Mutating a minibinder against a Chitinophagaceae sigma factor domain protein

The target is an RNA polymerase sigma factor 70 region 4 type 2 domain-containing protein from Chitinophagaceae.

Target sequence: MIELEISNRLRALTTPEWESIIKKCYSHVELTLGAKTKYGAHCEQRLGMPAHDYYVGNAIKAVYEQTWEWQFEKYDLAEQLIRIMNSMISNEVRKYKSEIKRDKQQPLLIEVTEFERLPGYEVEDPPSNEEYLQKCTEALAKACENNERYTAFVQLKLKGKSYEEIAIILDCSKEEAYRLMENIGKRAKRNLKS

Starting binder: MSPLERLIEILFYPEPYENARILIELLEEAKKELDRLYAELERLKAEGASEEEIRRVEEEIRRAEEEQKRIIERWLRRLRRRARR

Folding the sequences together gives this model.
């Protein structure tokens, strides 16, 4: 049986709490791996599914199977899952390096020197929520720097305007408003990774 | 949550997470049986039920927990099949 206190805490999670936990986990995989999901240790071909689903799913499995202890006095579930995922990511990198050394053929997807330069060899502990928020805020501000349209869009979103309202105010289509959000997000993510 | 925090969550959150939503729904359904069983166990202990009846409900709890593990494993297997098509 799962330990009673862990069982109680897992059963007490609501759907909104699970959605928040899952969002944090997927964001962590995206920030940690990014383009590394296309090649090498974390590619879909090697893992058998997209890296985000692989790491999040196996981390949740580890908690339910109790192969990893949820240290609920130290970490909320999202923090615990992220620590499990970091360990799994590190393990996959080590396995991949071993596979390359045993196979005298050049890797199908990436050379050894390029693999060693990819982020993920030294996976750090996740930032605190405050540190994460600060870094993202700075990345967003940089994304809007010298861009009046992006700045206007962000200000309207911060005021709680809908996409339909924003489209009217900015004199654009609703589709263009969606595209603004997507483009701002892409630029901000690049700034966060740099 | 502040408007800035919400905007940051939306901008940096990977889309879609549909697979994870399906897993959450499956686990939520499975936990209903566990909630019922733990409530039954609590009632039996409060009533001073026999050790045999208590052990029977504890075994049902173990089976329901195993089902949660199988749900996660089946979900992972389904994703592997789709990735290969």
């Amino acid at each position: 049986m799962i330990e009673l206190e862990i069982s109680n805490r897992l059963r007490a999670l609501t759907t909104p709490e699970w959605e928040s936990i899952i969002k944090k986990c997927y964001s962590h995989v995206e920030l940690t791996l990014g383009a590394k999901t296309k090649y090498g240790a974390h590619c879909e071909q090697r893992l058998g599914m997209p890296a985000h689903d692989y790491y999040v799913g196996n981390a949740i499995k580890a908690v339910y199977e109790q192969t990893w202890e949820w240290q609920f006095e130290k970490y909320d579930l999202a923090e615990q899952l992220i620590r499990i995922m970091n360990s799994m990511i590190s393990n996959e990198v080590r396995k991949y390096k071993s596979e390359i050394k045993r196979d005298k053929q050049q890797p199908l997807l990436i050379e050894v020197t390029e693999f060693e330069r990819l982020p993920g060899y030294e996976v750090e502990d996740p930032p605190s929520n405050e540190e994460y928020l600060q870094k993202c805020t700075e990345a967003l501000a940089k994304a809007c720097e010298n861009n009046e349209r992006y700045t206007a869009f962000v200000q309207l979103k911060l005021k709680g305007k809908s996409y339909e309202e924003i489209a009217i105010i900015l004199d654009c289509s609703k589709e263009e408003a969606y595209r603004l959000m997507e483009n701002i997000g892409k630029r901000a993510k690049r700034n966060l990774k740099s | 949550m502040s408007p800035l925090e919400r905007l940051i969550e939306i901008l940096f959150y990977p889309e879609p997470y549909e697979n994870a939503r399906i897993l959450i729904e499956l686990l939520e359904e499975a936990k209903k049986e566990l909630d019922r069983l733990y409530a039954e166990l609590e009632r039996l202990k409060a009533e001073g039920a026999s050790e045999e009846e208590i052990r029977r409900v504890e075994e049902e709890i173990r089976r329901a927990e195993e089902e949660q593990k199988r749900i996660i494993e089946r979900w992972l297997r389904r994703l592997r099949r789709r990735a290969r098509r």

All structures and binding changes described here are computational predictions, not experimental observations.

1. A20I, in the binder's second helix, comes out behind the starting design in the prediction. Ala20 rests against the target's Ile22 and Tyr26, and isoleucine meets the same pair. The extra bulk finds no new partner, so a small side chain probably fits this spot more comfortably.

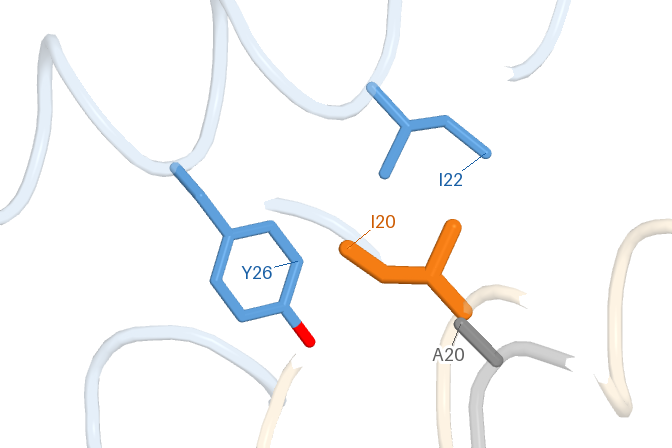
A20I beside target Ile22 and Tyr26, with the old side chain in gray, the new one in orange and target residues in blue. Here and below, any dashes link polar atoms that lie close in one sampled model; the description keeps to bonds found in a majority of the models.

2. P14T, at the start of helix 2, leaves predicted binding about the same. Proline touches the target's Tyr26, Ser27 and Glu30, whereas threonine holds no lasting contact. The binder's neighboring Tyr13 picks up target Ser27, which may offset part of the loss.

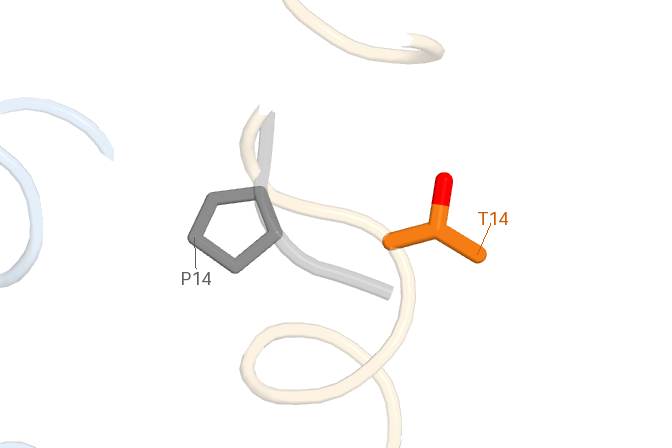
P14T, with no target residue near enough to be drawn.

3. The L27I candidate comes out roughly level in the prediction. This helix 2 side chain trades the target's Tyr64 for Trp18, while binder Ile24 loses its own contact with that tryptophan. Swapping one aromatic partner for another looks like an even exchange.

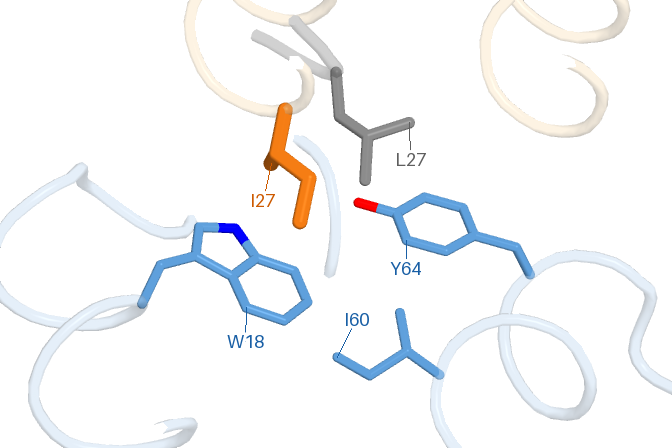
L27I among target Trp18, Ile60 and Tyr64.

4. With E5I in helix 1, expected binding is essentially unchanged. Glutamate lies against the target's Leu133, but isoleucine, although hydrophobic, does not settle there. Binder Ile8 also lets go of that leucine, suggesting that neither contact is essential.

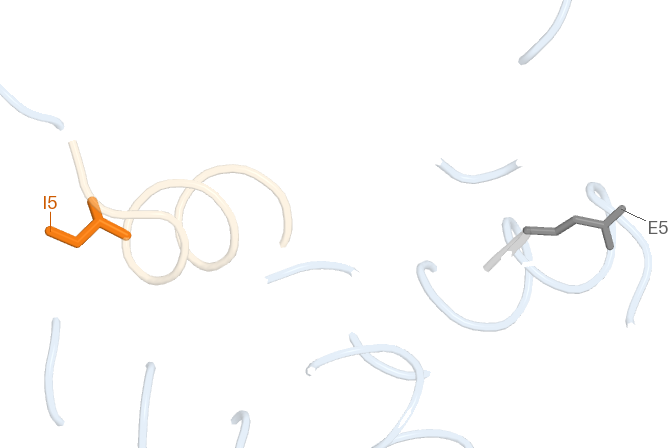
E5I, with no target residue within drawing range.

5. L79R, in helix 3, is close to a tie in the prediction. Like leucine, arginine lies against the target's Met49 and Asp53, plausibly through its long aliphatic stem. Its charge yields no salt bridge here, and binder Asn19 loses its hydrogen bond to the same aspartate.

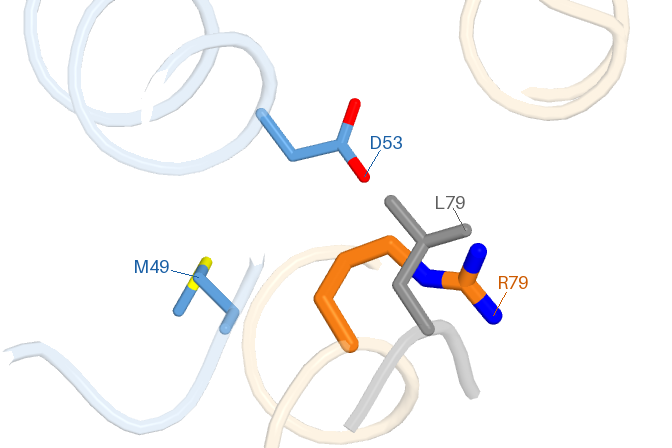
L79R next to target Met49 and Asp53.

6. L27A is expected to be a far weaker binder than the starting design. Leucine reaches the target's Tyr64, but with alanine the binder cannot be placed reliably, so there are no new contacts to read. Since isoleucine is tolerated, the position probably needs hydrophobic bulk that a methyl group cannot supply.

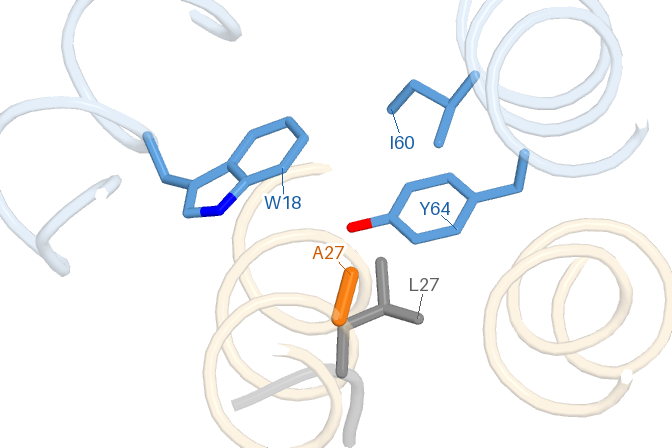
L27A with target Trp18, Ile60 and Tyr64.

7. L76Y, in helix 3, falls far behind in the prediction. Leu76 sits against the target's Met49 and Gly57, where glycine's lack of a side chain allows a close approach. The mutant gives no trustworthy bound arrangement; a reasonable guess is that the rigid tyrosine ring is too large for the space.

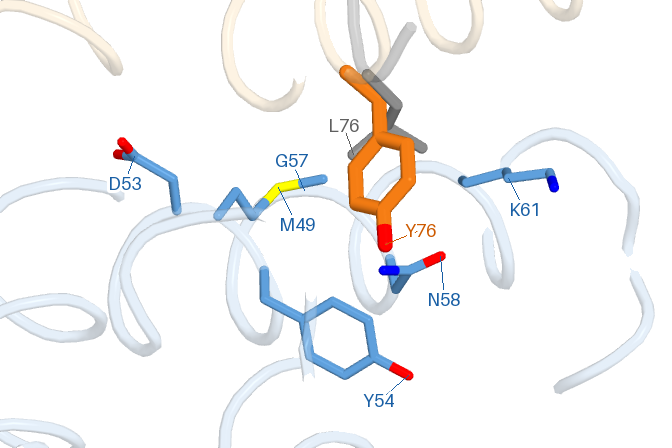
L76Y with nearby target residues, including Met49, Gly57 and Asn58.

8. Q68M, also in helix 3, is expected to bind more weakly. Both side chains touch the target's Tyr64, but with methionine present, binder Leu27 loses that ring. This loss also occurs with P14T at no evident cost, so the contacts do not fully explain the result.

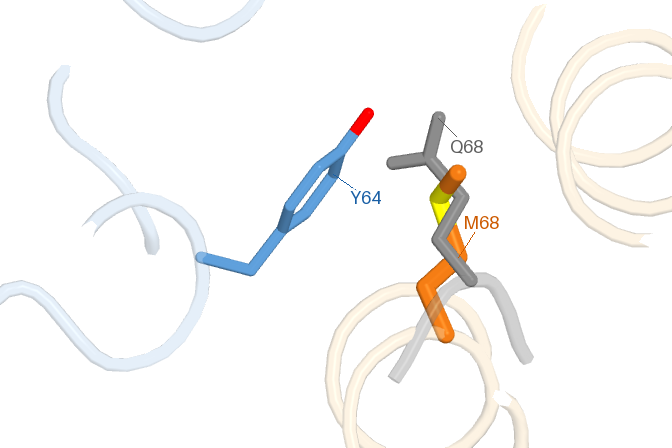
Q68M beside target Tyr64.

9. E58R makes no real difference to the prediction. This helix 3 glutamate only grazes the target's Met1, and arginine finds no stable partner. Farther along the helix, binder Arg82 gains a salt bridge to target Glu182, with no net benefit.

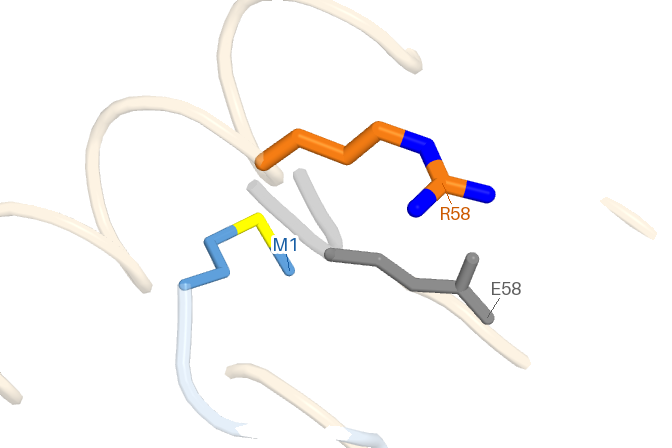
E58R near target Met1.

10. The I8S candidate finishes about even in the prediction. In helix 1, isoleucine nestles against the target's Leu133, Cys136 and Thr137. With serine the binder shifts, and the new residue merely brushes target Lys23 and Ser27. Binder Pro3 and Leu4 leave target Leu158 while binder Arg6 takes it up, so the tie seems to reflect a different arrangement.

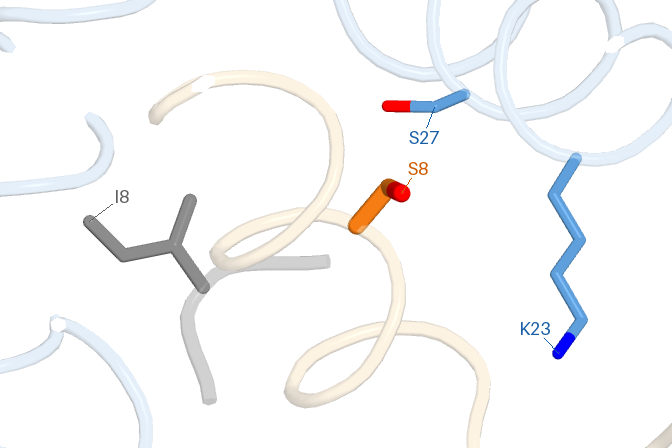
I8S with target Lys23 and Ser27.

11. Q68Y comes out behind in the prediction, leaving the starting design as the current lead. Tyrosine keeps glutamine's contact with target Tyr64, reaches target Arg11, and forms hydrogen bonds to the target's Tyr64 and Leu10 backbone. Meanwhile, binder Lys31 loses its hydrogen bond to the backbone of target Leu13. Both replacements for Gln68 are less polar and may unsettle nearby packing; added contacts alone do not ensure a gain.

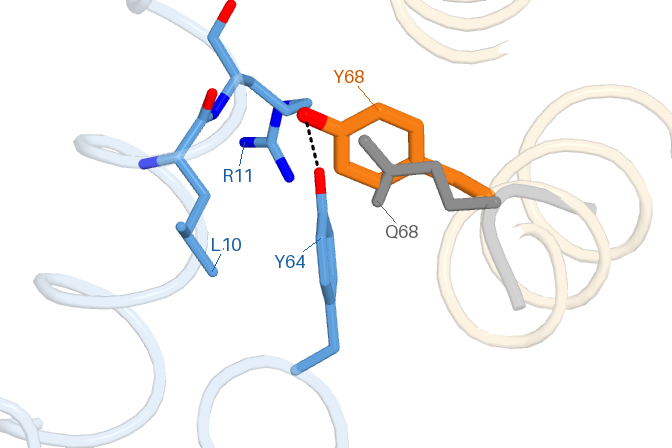
Q68Y among target Leu10, Arg11 and Tyr64.

12. L79V comes out ahead in the prediction and becomes the current lead. Valine keeps leucine's partners, target Met49 and Asp53. Elsewhere, binder Phe12, Leu23 and Leu27 gain the target's Ala139, Ile22 and Trp18, respectively, while binder Tyr17, Ile24 and Lys31 lose target Lys23, Trp18 and Arg11. A side chain shorter than leucine or arginine may let the helices seat more favorably.

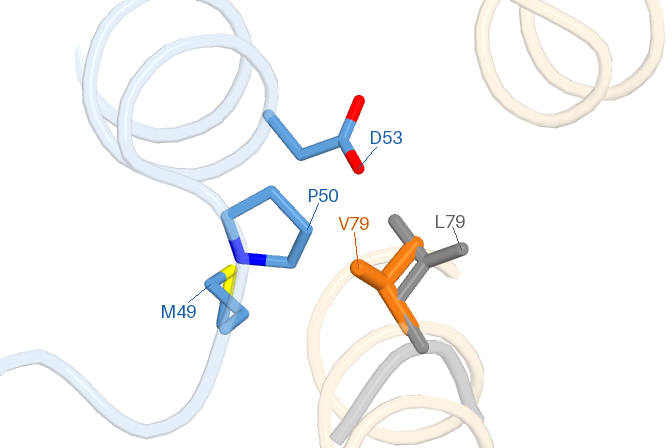
L79V beside target Met49, Pro50 and Asp53.

13. Adding I72P is expected to give a stronger binder still, and it is carried forward with L79V. In the L79V design, Ile72 touches the target's Ile60 and Lys61; proline keeps both and adds target Tyr64, while binder Ala83 loses target Glu44. Proline usually disrupts a helix because it lacks a backbone amide hydrogen. Here its compact ring, or a small bend in helix 3, may suit the target surface.

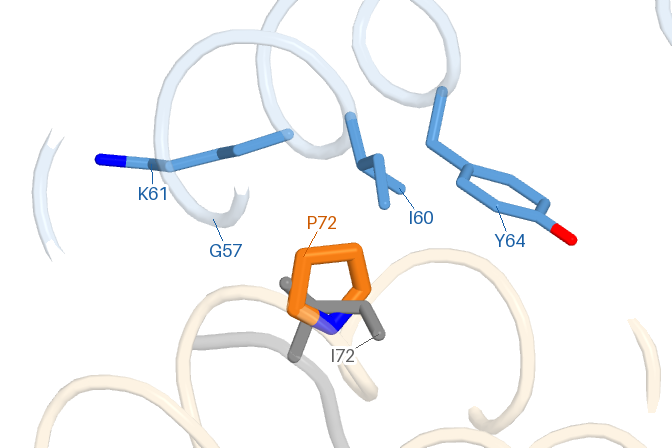
I72P among target Gly57, Ile60, Lys61 and Tyr64.

14. I8W is predicted to be on a par with the current lead. Tryptophan retains the target's Leu133 and Cys136 and extends to its Glu30, Leu31 and Tyr132. The binder moves, its Glu9 gaining a salt bridge to target Lys157 as its Pro3 and Leu4 leave target Leu158. As with serine, gains and losses appear to cancel.

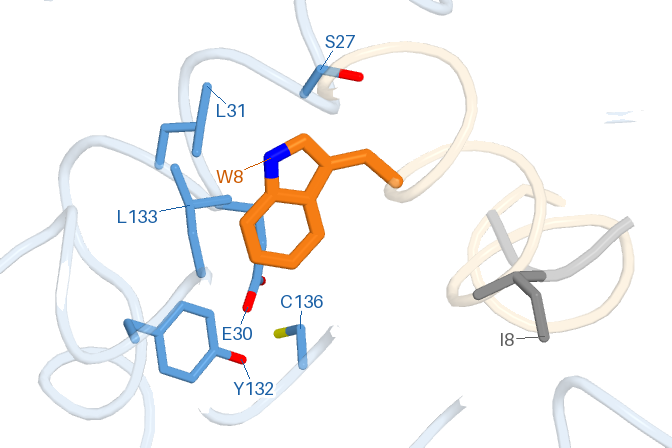
I8W with target Ser27, Glu30, Leu31, Tyr132, Leu133 and Cys136.

15. V79R drops behind the current lead in the prediction. Arginine stays against the target's Met49 and replaces valine's simple contact with target Asp53 with a salt bridge. This fits the earlier results, where arginine only matches leucine and valine beats it: compactness seems to matter more here than charge pairing.

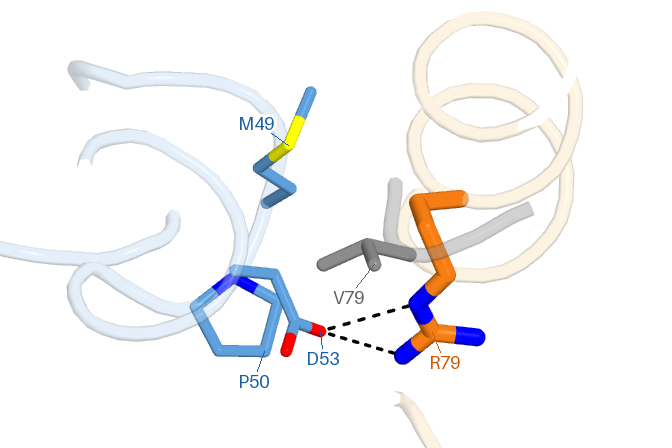
V79R beside target Met49, Pro50 and Asp53.

16. P14L leaves expected binding much as it is and is not kept. In the current lead, Pro14 touches the target's Lys189, whereas leucine has no consistent partner; binder Pro3 also loses target Leu158. Together with P14T, this suggests that position 14 contributes little.

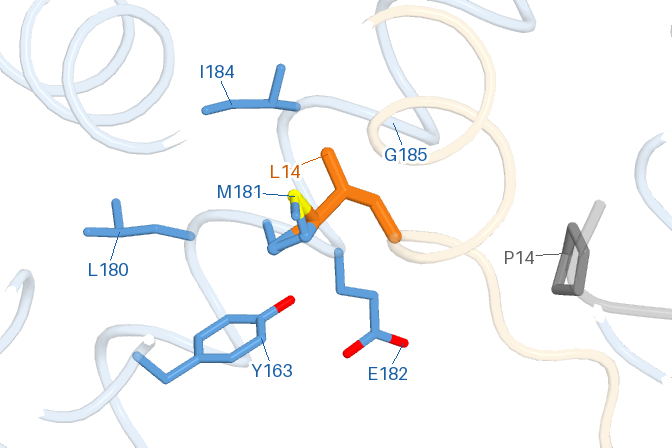
P14L with nearby target residues, including Tyr163, Met181 and Ile184.

The best design overall combines L79V and I72P. It comes out far ahead of the start in the prediction, with a confidently modelled interface.

Final binder: MSPLERLIEILFYPEPYENARILIELLEEAKKELDRLYAELERLKAEGASEEEIRRVEEEIRRAEEEQKRIPERWLRRVRRRARR

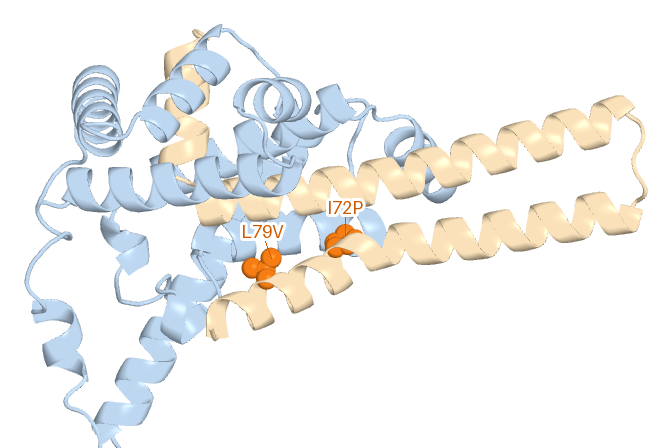
The final complex, with the target in pale blue, the binder in pale orange and the binder's Pro72 and Val79 as orange spheres.

The predictions favor compact, nonpolar side chains where helix 3 meets the target between Met49 and Tyr64: proline at binder position 72, leucine at 76 and valine at 79. Nearby, glutamine is preferred at 68. On helix 2, they favor a small residue at 20, facing target Tyr26, and a sizable aliphatic one at 27, by target Trp18 and Tyr64.

In the model, binder Leu7, Leu11 and Phe12 also cover a hydrophobic patch that includes target Leu140, Met181 and Leu192, while binder Asn19 and Glu73 make polar links to target Asp53 and Lys61. No candidate tests those positions directly. The mutations tried at binder positions 5, 8, 14 and 58 barely affect predicted binding, although those at 8 shift the binder. The predictions argue most strongly against alanine at 27 and tyrosine at 76, and also against isoleucine at 20, methionine or tyrosine at 68, and giving up Val79 for an arginine salt bridge.